A minibinder against ATP synthase subunit delta

The starting design is a 72-residue minibinder that lays two helices and their connecting loop against ATP synthase subunit delta from Ignavibacteria.

Target sequence: MAETKVSYRYAASLIDLALEKNTLDELSKDMELVLSAILSSKDLGNLLLSPVIKNETKKSILSEIFKNKISEDSLNFINFIVEKNREYILDSIIEKFLEIRDEKLGVVRVEVKTSVDFTDEQKVKLKEKLENILNKKAFLNFITDKTIIGGFVAKVGDTVYDASIKHQLELLRKEFLQGSVQLN

Starting binder sequence: SSRAARYLSPSQRAALAEFERRARELYLGPEGLGAEAEPKQPPTTSVEEDVEEYKRRAYEAAGLPYHPRHRQ

The two are predicted to dock like this:
């Protein structure tokens, strides 16, 4: 089974609980803290990947590290993942949780490839127009790609979106291209 | 690239330093909790079985009704 799909299913279960209890913001902060600890601590990372440390020992260590730092719900989830022998992908599970969190909060990531660097004003204007089209907040990641023939190319997340959204994005791309050419 | 690097406030850096110290003390200290070696068991239940079990436990702990037919 693909780790991405497995990670998503576990993450979605915590999202469901967070939405039911209205604790999404609190659990999100906890998950960010845990992910940061996993990625910055070699010893913690090695603990999670160890094929020889007993699950009860892993849970005991995780509880000592994180008790009084994260909510009981967050700690219980992490310990459940260890109980099911899935702690080796805990970082991936948390990353998926944060991605679903962004989606639920109406935030979408947009990768914008441009042939030339956009000015700060152009970046703000593009962000506003994209947010209107998507009806969501957007975080734009600008990448300069000299192979782009004028204007920009935008990739909105990894999800399939309908043809109406694709059409509006193409109109926006043409507007920016025409504005740049016509004003000069 | 790591998402964690984007969110490192001063207070988060302090917490990370504490987490690193605690992990080293608990894992690598003279009382090392990993000393009793036993082969790690592979996952024995499907992810769908695990999700069902997690939600049941978590909802019961919260005093919330749980409907076992939570589908995608």
């Amino acid at each position: 089974m693909a780790e991405t799909k497995v990670s998503y299913r576990y993450a979605a279960s915590l999202i469901d609980l967070a939405l039911e209890k209205n604790t999404l913001d609190e659990l999100s902060k906890d998950m960010e803290l845990v992910l940061s600890a996993i990625l910055s601590s070699k010893d913690l990372g090695n603990l999670l990947l160890s094929p020889v440390i007993k699950n009860e020992t892993k849970k005991s260590i995780l509880s000592e590290i994180f008790k009084n730092k994260i909510s009981e719900d967050s700690l219980n989830f992490i310990n459940f993942i260890v109980e099911k022998n899935r702690e080796y992908i805990l970082d991936s599970i948390i990353e998926k949780f944060l991605e679903i969190r962004d989606e639920k909060l109406g935030v979408v990531r947009v990768e914008v490839k441009t042939s030339v660097d956009f000015t700060d004003e152009q970046k703000v204007k593009l962000k506003e127009k994209l947010e209107n089209i998507l009806n969501k907040k957007a975080f734009l990641n600008f990448i300069t790609d000299k192979t782009i023939i004028g204007g920009f190319v935008a990739k909105v997340g990894d999800t399939v979106y309908d043809a109406s959204i694709k059409h509006q994005l193409e109109l926006l791309r043409k507007e920016f291209l025409q504005g740049s050419v016509q004003l000069n | 690239s790591s998402r964690a690097a984007r969110y490192l406030s001063p207070s988060q850096r302090a917490a990370l330093a504490e987490f690193e110290r605690r992990a080293r003390e608990l894992y690598l200290g003279p009382e090392g909790l990993g000393a009793e070696a036993e082969p790690k068991q592979p996952p024995t239940t499907s992810v769908e079985e695990d999700v069902e079990e997690y939600k049941r436990r978590a909802y019961e702990a919260a005093g919330l009704p749980y409907h076992p037919r939570h589908r995608q």

The binder's second helix sets F19, L26 and Y27 against a largely hydrophobic surface that includes target L33, L47, I61 and I65. The loop makes backbone hydrogen bonds to target P51 and V52, and the third helix covers target Y10, L14, L17 and F80, flanked by salt bridges. All structures and binding effects described here are computed predictions, not measurements.

Round one places R22L+Y54P on the binder, and predicted affinity falls far below that of the starting design. Binder R22 had formed a salt bridge with target E64, while Y54 lay against target S13, L14, F77 and F80. The variant cannot be placed reliably. Proline removes an aromatic ring and probably disrupts the third helix, though the lost salt bridge may also matter. The starting design remains the current lead.

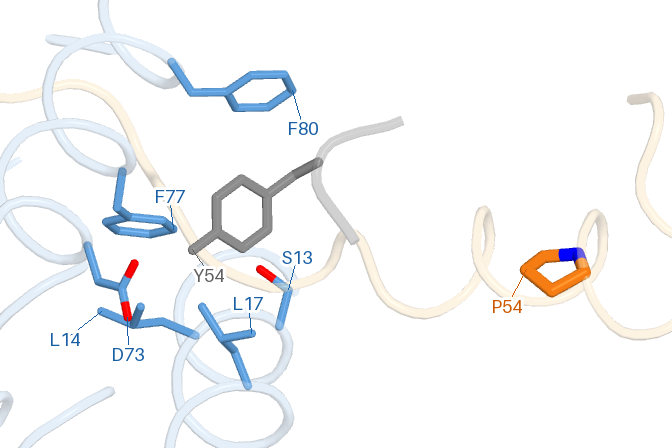
Y54P, overlaid on the earlier pose near target S13, L14, F77 and F80, with the old side chain gray, the new one orange and target residues blue. Throughout, dashed lines are the polar contacts of just the one model drawn; a bond that most other predictions lack is treated as absent in the text.

In round two, the binder bearing F19I is predicted to stick to the target far better than the current lead. Both side chains reach from the second helix to target L33, I65, F66 and K69. Nearby, binder L8, Q12 and A15 gain contacts with target E32, the K29 backbone and L33, respectively. Target D43 loses both a repulsive neighbor, binder E20, and its salt bridge with binder R24. The smaller, branched isoleucine seems to let the helix settle more favorably. F19I is carried forward.

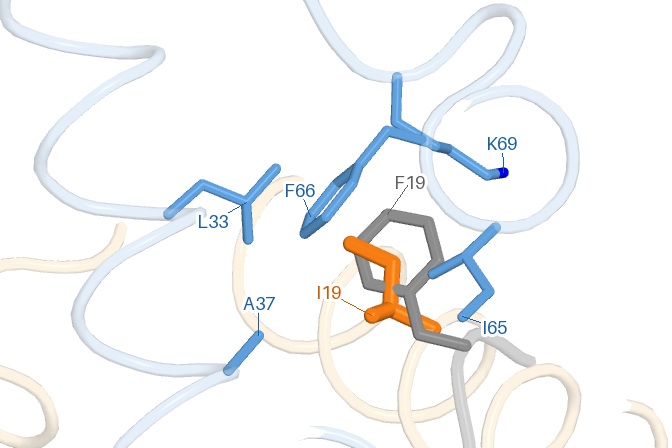
F19I among target L33, A37, I65, F66 and K69.

Against the current lead, K40R in round three is predicted to leave binding about unchanged. In the lead's model this loop lysine has no stable partner. Arginine meets target P51 and Y88, with a backbone hydrogen bond to P51, but lies near the positive target K58, which may offset those gains. Lysine stays.

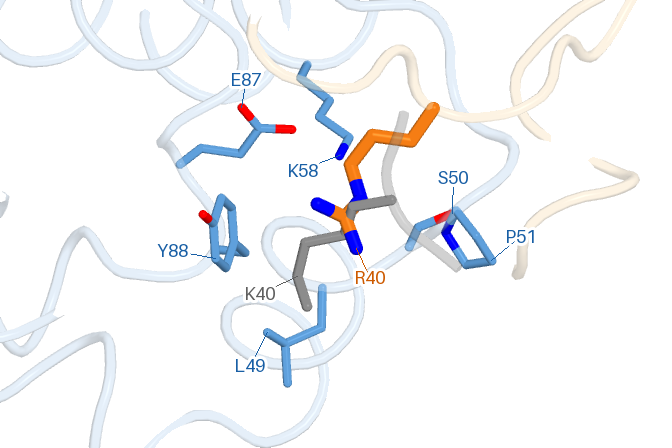
K40R near target P51, K58 and Y88, with the old binder overlaid on the new pose.

For the A23R+R24Q variant of round four, the predicted strength of binding shrinks. On the second helix, the new R23 forms a salt bridge with target D43, while Q24 gives up its predecessor's contact there. Binder Y27 also loses target D43 and N46, suggesting that moving the arginine disturbs neighboring packing. Neither substitution is kept.

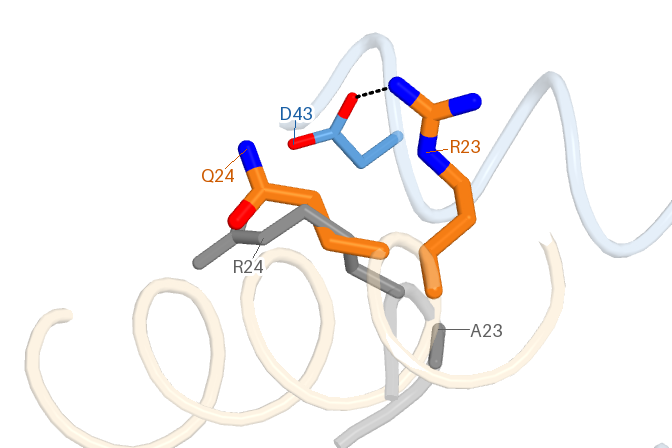
A23R+R24Q beside target D43, with the old binder overlaid on the new pose.

Round five puts Q41Y+S46V in the connecting loop, and computed affinity decreases relative to the current lead. Binder Q41 had grazed target N85, whereas tyrosine finds no lasting partner, and V46 only brushes target R86. The added hydrophobic surface may go largely unburied, but these sparse contacts do not clearly explain the loss. The pair is dropped.

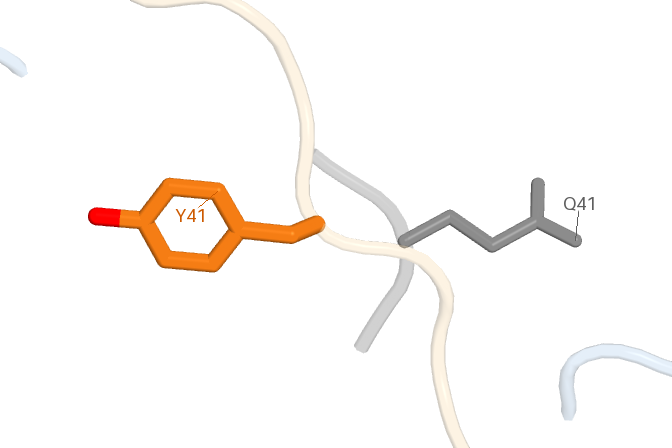
Q41Y, with the old binder overlaid on the new pose and no target residue close enough to draw.

In round six, the binder bearing L26E+E53Q is expected to hold the target less well than the current lead. Binder L26 had rested on target I61 and E64; glutamate leaves both, plausibly because it suits neither a hydrophobic nor an acidic neighbor. On the third helix, Q53 stays against target F80 but trades a salt bridge with target K84 for a hydrogen bond. The pose also shifts. Either substitution could be responsible, and both are set aside.

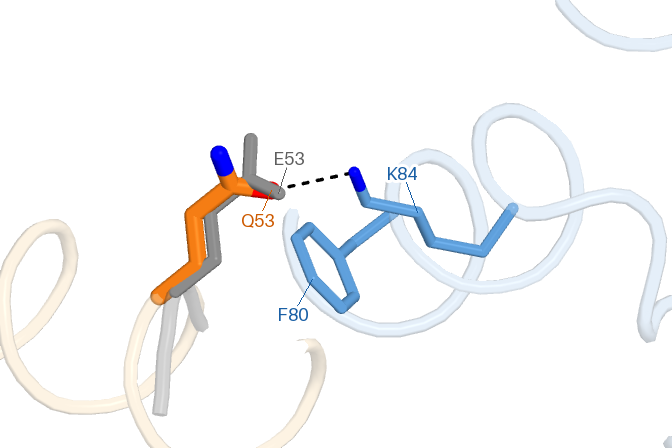
E53Q beside target F80 and K84.

Against the current lead, E20A+A37L in round seven is predicted to make a better binder. In the loop, leucine reaches target V52 and I53, a hydrophobic pair that alanine did not engage. On the second helix, A20 gives up a hydrogen bond to target S40 but removes a negative charge from the vicinity of target D43, which regains its salt bridge with binder R24. Both effects may help, and the pair joins F19I in the current lead.

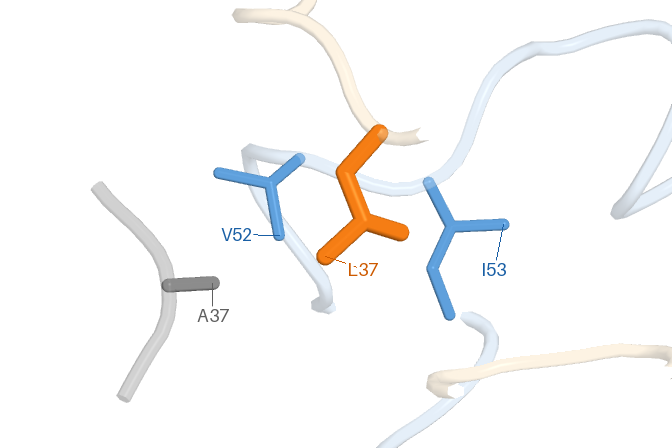
A37L beside target V52 and I53, with the old binder overlaid on the new pose.

For the Y7P+L33Q variant of round eight, modelled binding weakens. Binder Y7, in the first helix, had lain against target R109 and F139, and binder L33, in the loop, against target I53. Neither replacement maintains a contact, so lost packing at either site is a likely cause. The lead is unchanged.

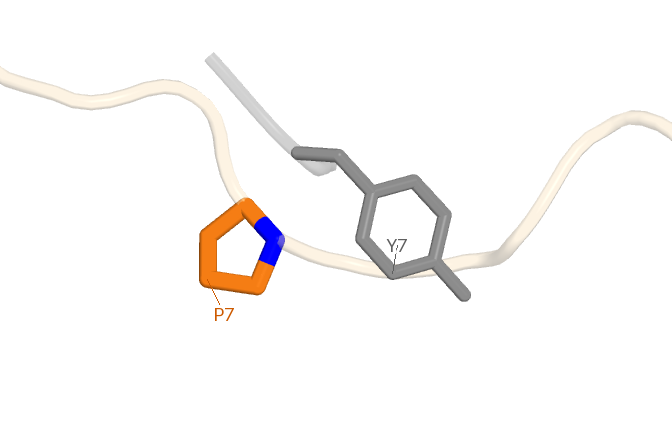
Y7P, with the old binder overlaid on the new pose and no target residue within drawing range.

Round nine introduces I19M, and predicted affinity drops below that of the current lead. Methionine keeps target I65 and F66 but loses target L33 and K69, and binder L8 and Q12 shed contacts too. Since phenylalanine also fares worse than isoleucine, shape appears to matter here beyond hydrophobicity alone. Isoleucine is retained.

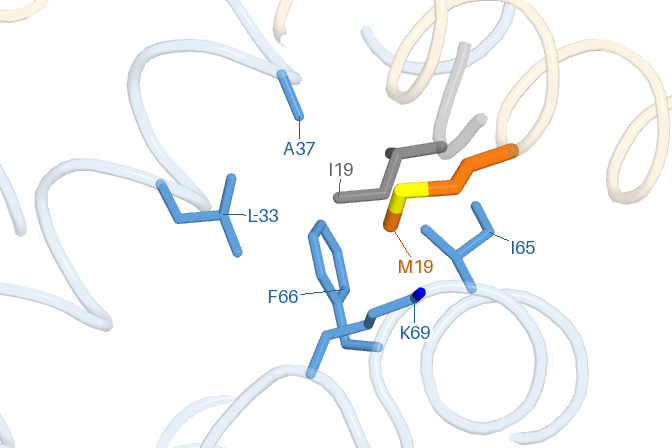
I19M among target L33, A37, I65, F66 and K69.

In round ten, the binder bearing A20Y+Y59H is predicted to stick far worse than the current lead. The new Y20 leans on target S41, which alanine only skimmed. On the third helix, H59 hydrogen-bonds to target E20 but loses tyrosine's contact with target L17. Binder L8 and L16 also part from target L33. The new contacts with polar residues apparently fail to repay the lost hydrophobic packing, and the pair is discarded.

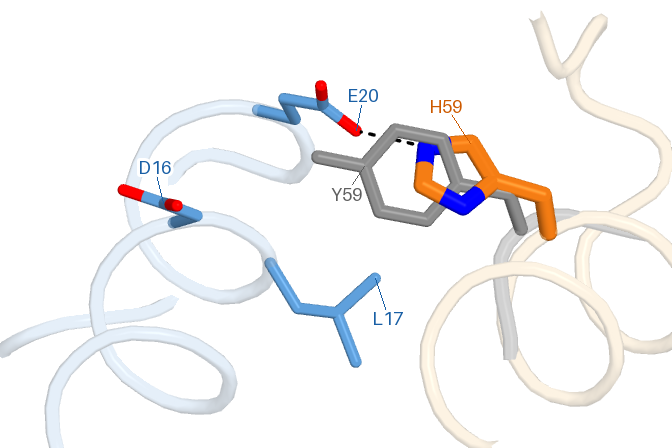
Y59H near target D16, L17 and E20.

Against the current lead, A23Y+P39F in round eleven is predicted to leave a far poorer binder. Binder A23 had touched target L44; tyrosine adds target D43, L47 and I61, with a hydrogen bond to the D43 backbone. In the loop, F39 meets target V52, where proline had grazed target P51. Despite these gains, binder L8 and Q12 lose contacts. The bulky tyrosine may displace the second helix, or removing proline may loosen the loop. Neither is adopted.

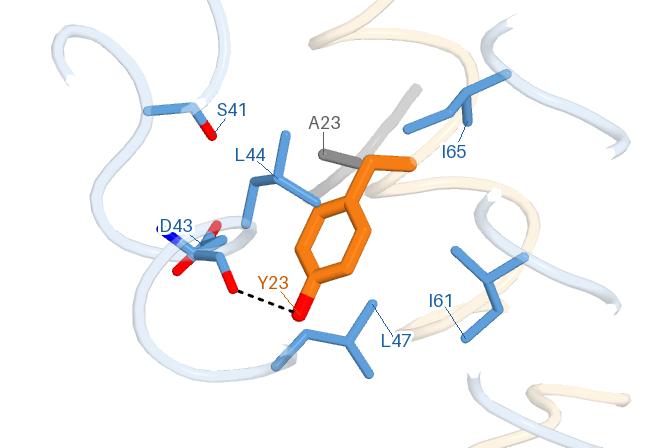
A23Y among target D43, L44, L47 and I61.

For the L16R+K55Y variant of round twelve, the predicted strength of binding persists at about the lead's level. On the second helix, R16 loses target L33 but hydrogen-bonds to target S36. On the third, Y55 exchanges a salt bridge with target D16 for a hydrogen bond and adds contact with target L17. These trades may roughly cancel, and the current lead stands.

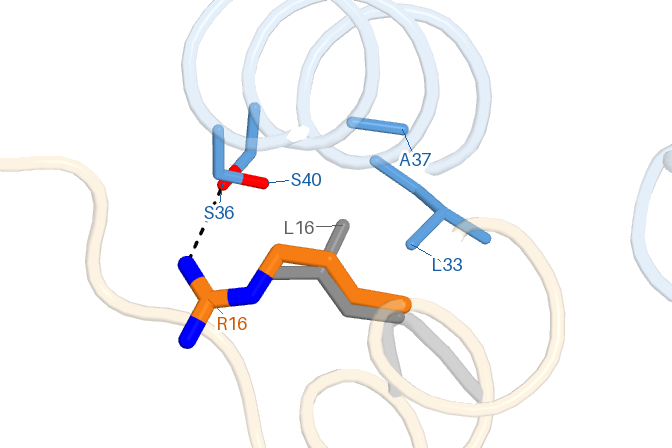
L16R near target L33, S36, A37 and S40.

Round thirteen brings L26M, and computed affinity decreases relative to the current lead. Methionine touches target I61 and E64 just as leucine does, while contacts elsewhere on the second helix rearrange. The local contacts do not explain the loss, though methionine's flexibility may carry a cost. Leucine stays.

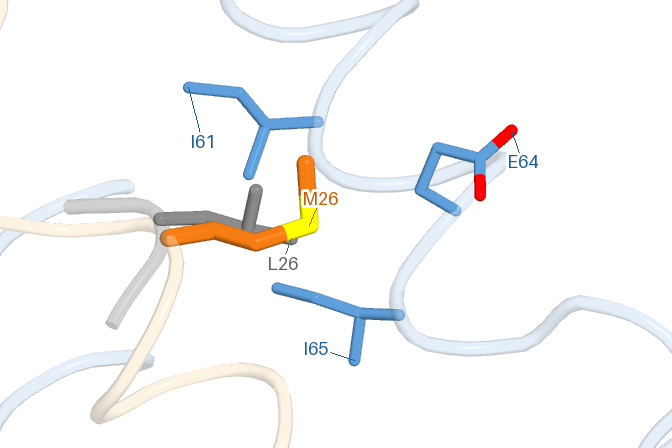
L26M beside target I61, E64 and I65.

In round fourteen, the binder bearing R24H+E38Y is expected to bind less well than the current lead. Histidine replaces arginine's salt bridge to target D43 with a hydrogen bond. In the loop, Y38 preserves the backbone bond to target V52, but binder E36 loses its salt bridge with target K54. Poorer charge pairing is a plausible cause, and the variant is not kept.

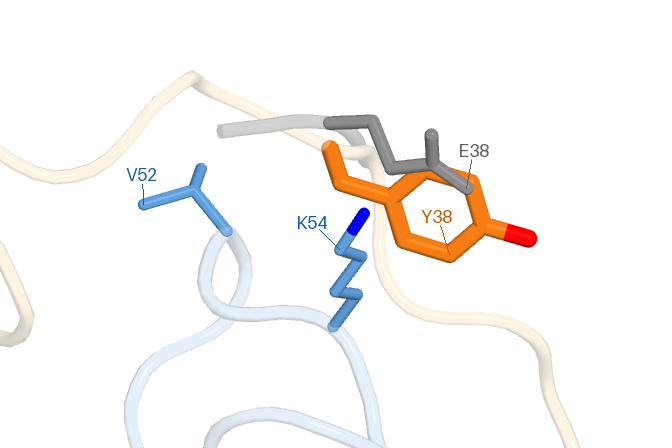
E38Y beside target V52 and K54.

Against the current lead, R71Q in round fifteen is predicted to leave binding essentially the same. The position lies in the binder's tail, where neither side chain consistently reaches the target. Arginine is retained.

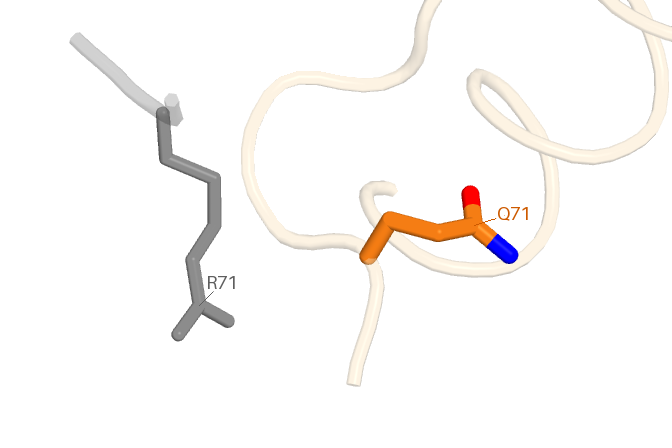
R71Q, with the old binder overlaid on the new pose and no target residue near enough to show.

The best design overall is F19I+E20A+A37L, which has a confidently modelled interface and is predicted to bind far better than the starting design.

Final binder sequence: SSRAARYLSPSQRAALAEIARRARELYLGPEGLGAELEPKQPPTTSVEEDVEEYKRRAYEAAGLPYHPRHRQ

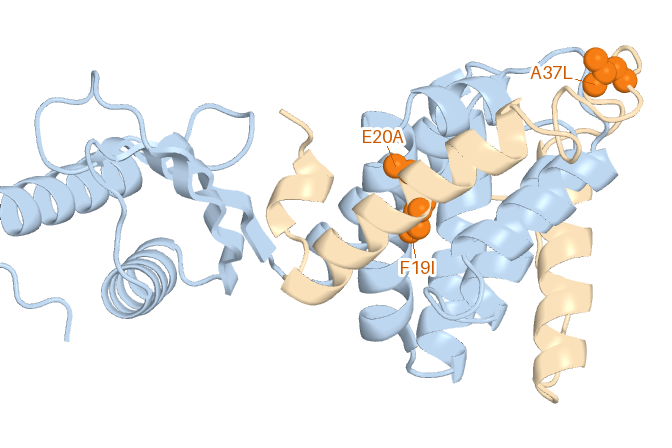
The whole final complex, with the target pale blue, the binder pale orange and the side chains changed by F19I+E20A+A37L as orange spheres.

For this target, the predictions favor closely fitted hydrophobic side chains bordered by complementary charges. The clearest preferences are isoleucine at binder position 19, facing target L33, I65 and F66, and leucine at 26, facing target I61. Paired substitutions give less direct support to alanine at binder positions 20 and 23, leucine at 33 and 37 near target I53, and tyrosine at 7, 54 and 59. The favored design also pairs binder R22, R24, E36 and E53 with target E64, D43, K54 and K84, respectively. The predictions argue against methionine at binder position 19 or 26 and, more tentatively, against proline in the contacting helices, bulky residues at 20 or 23, and polar replacements for the leucines at 26 and 33.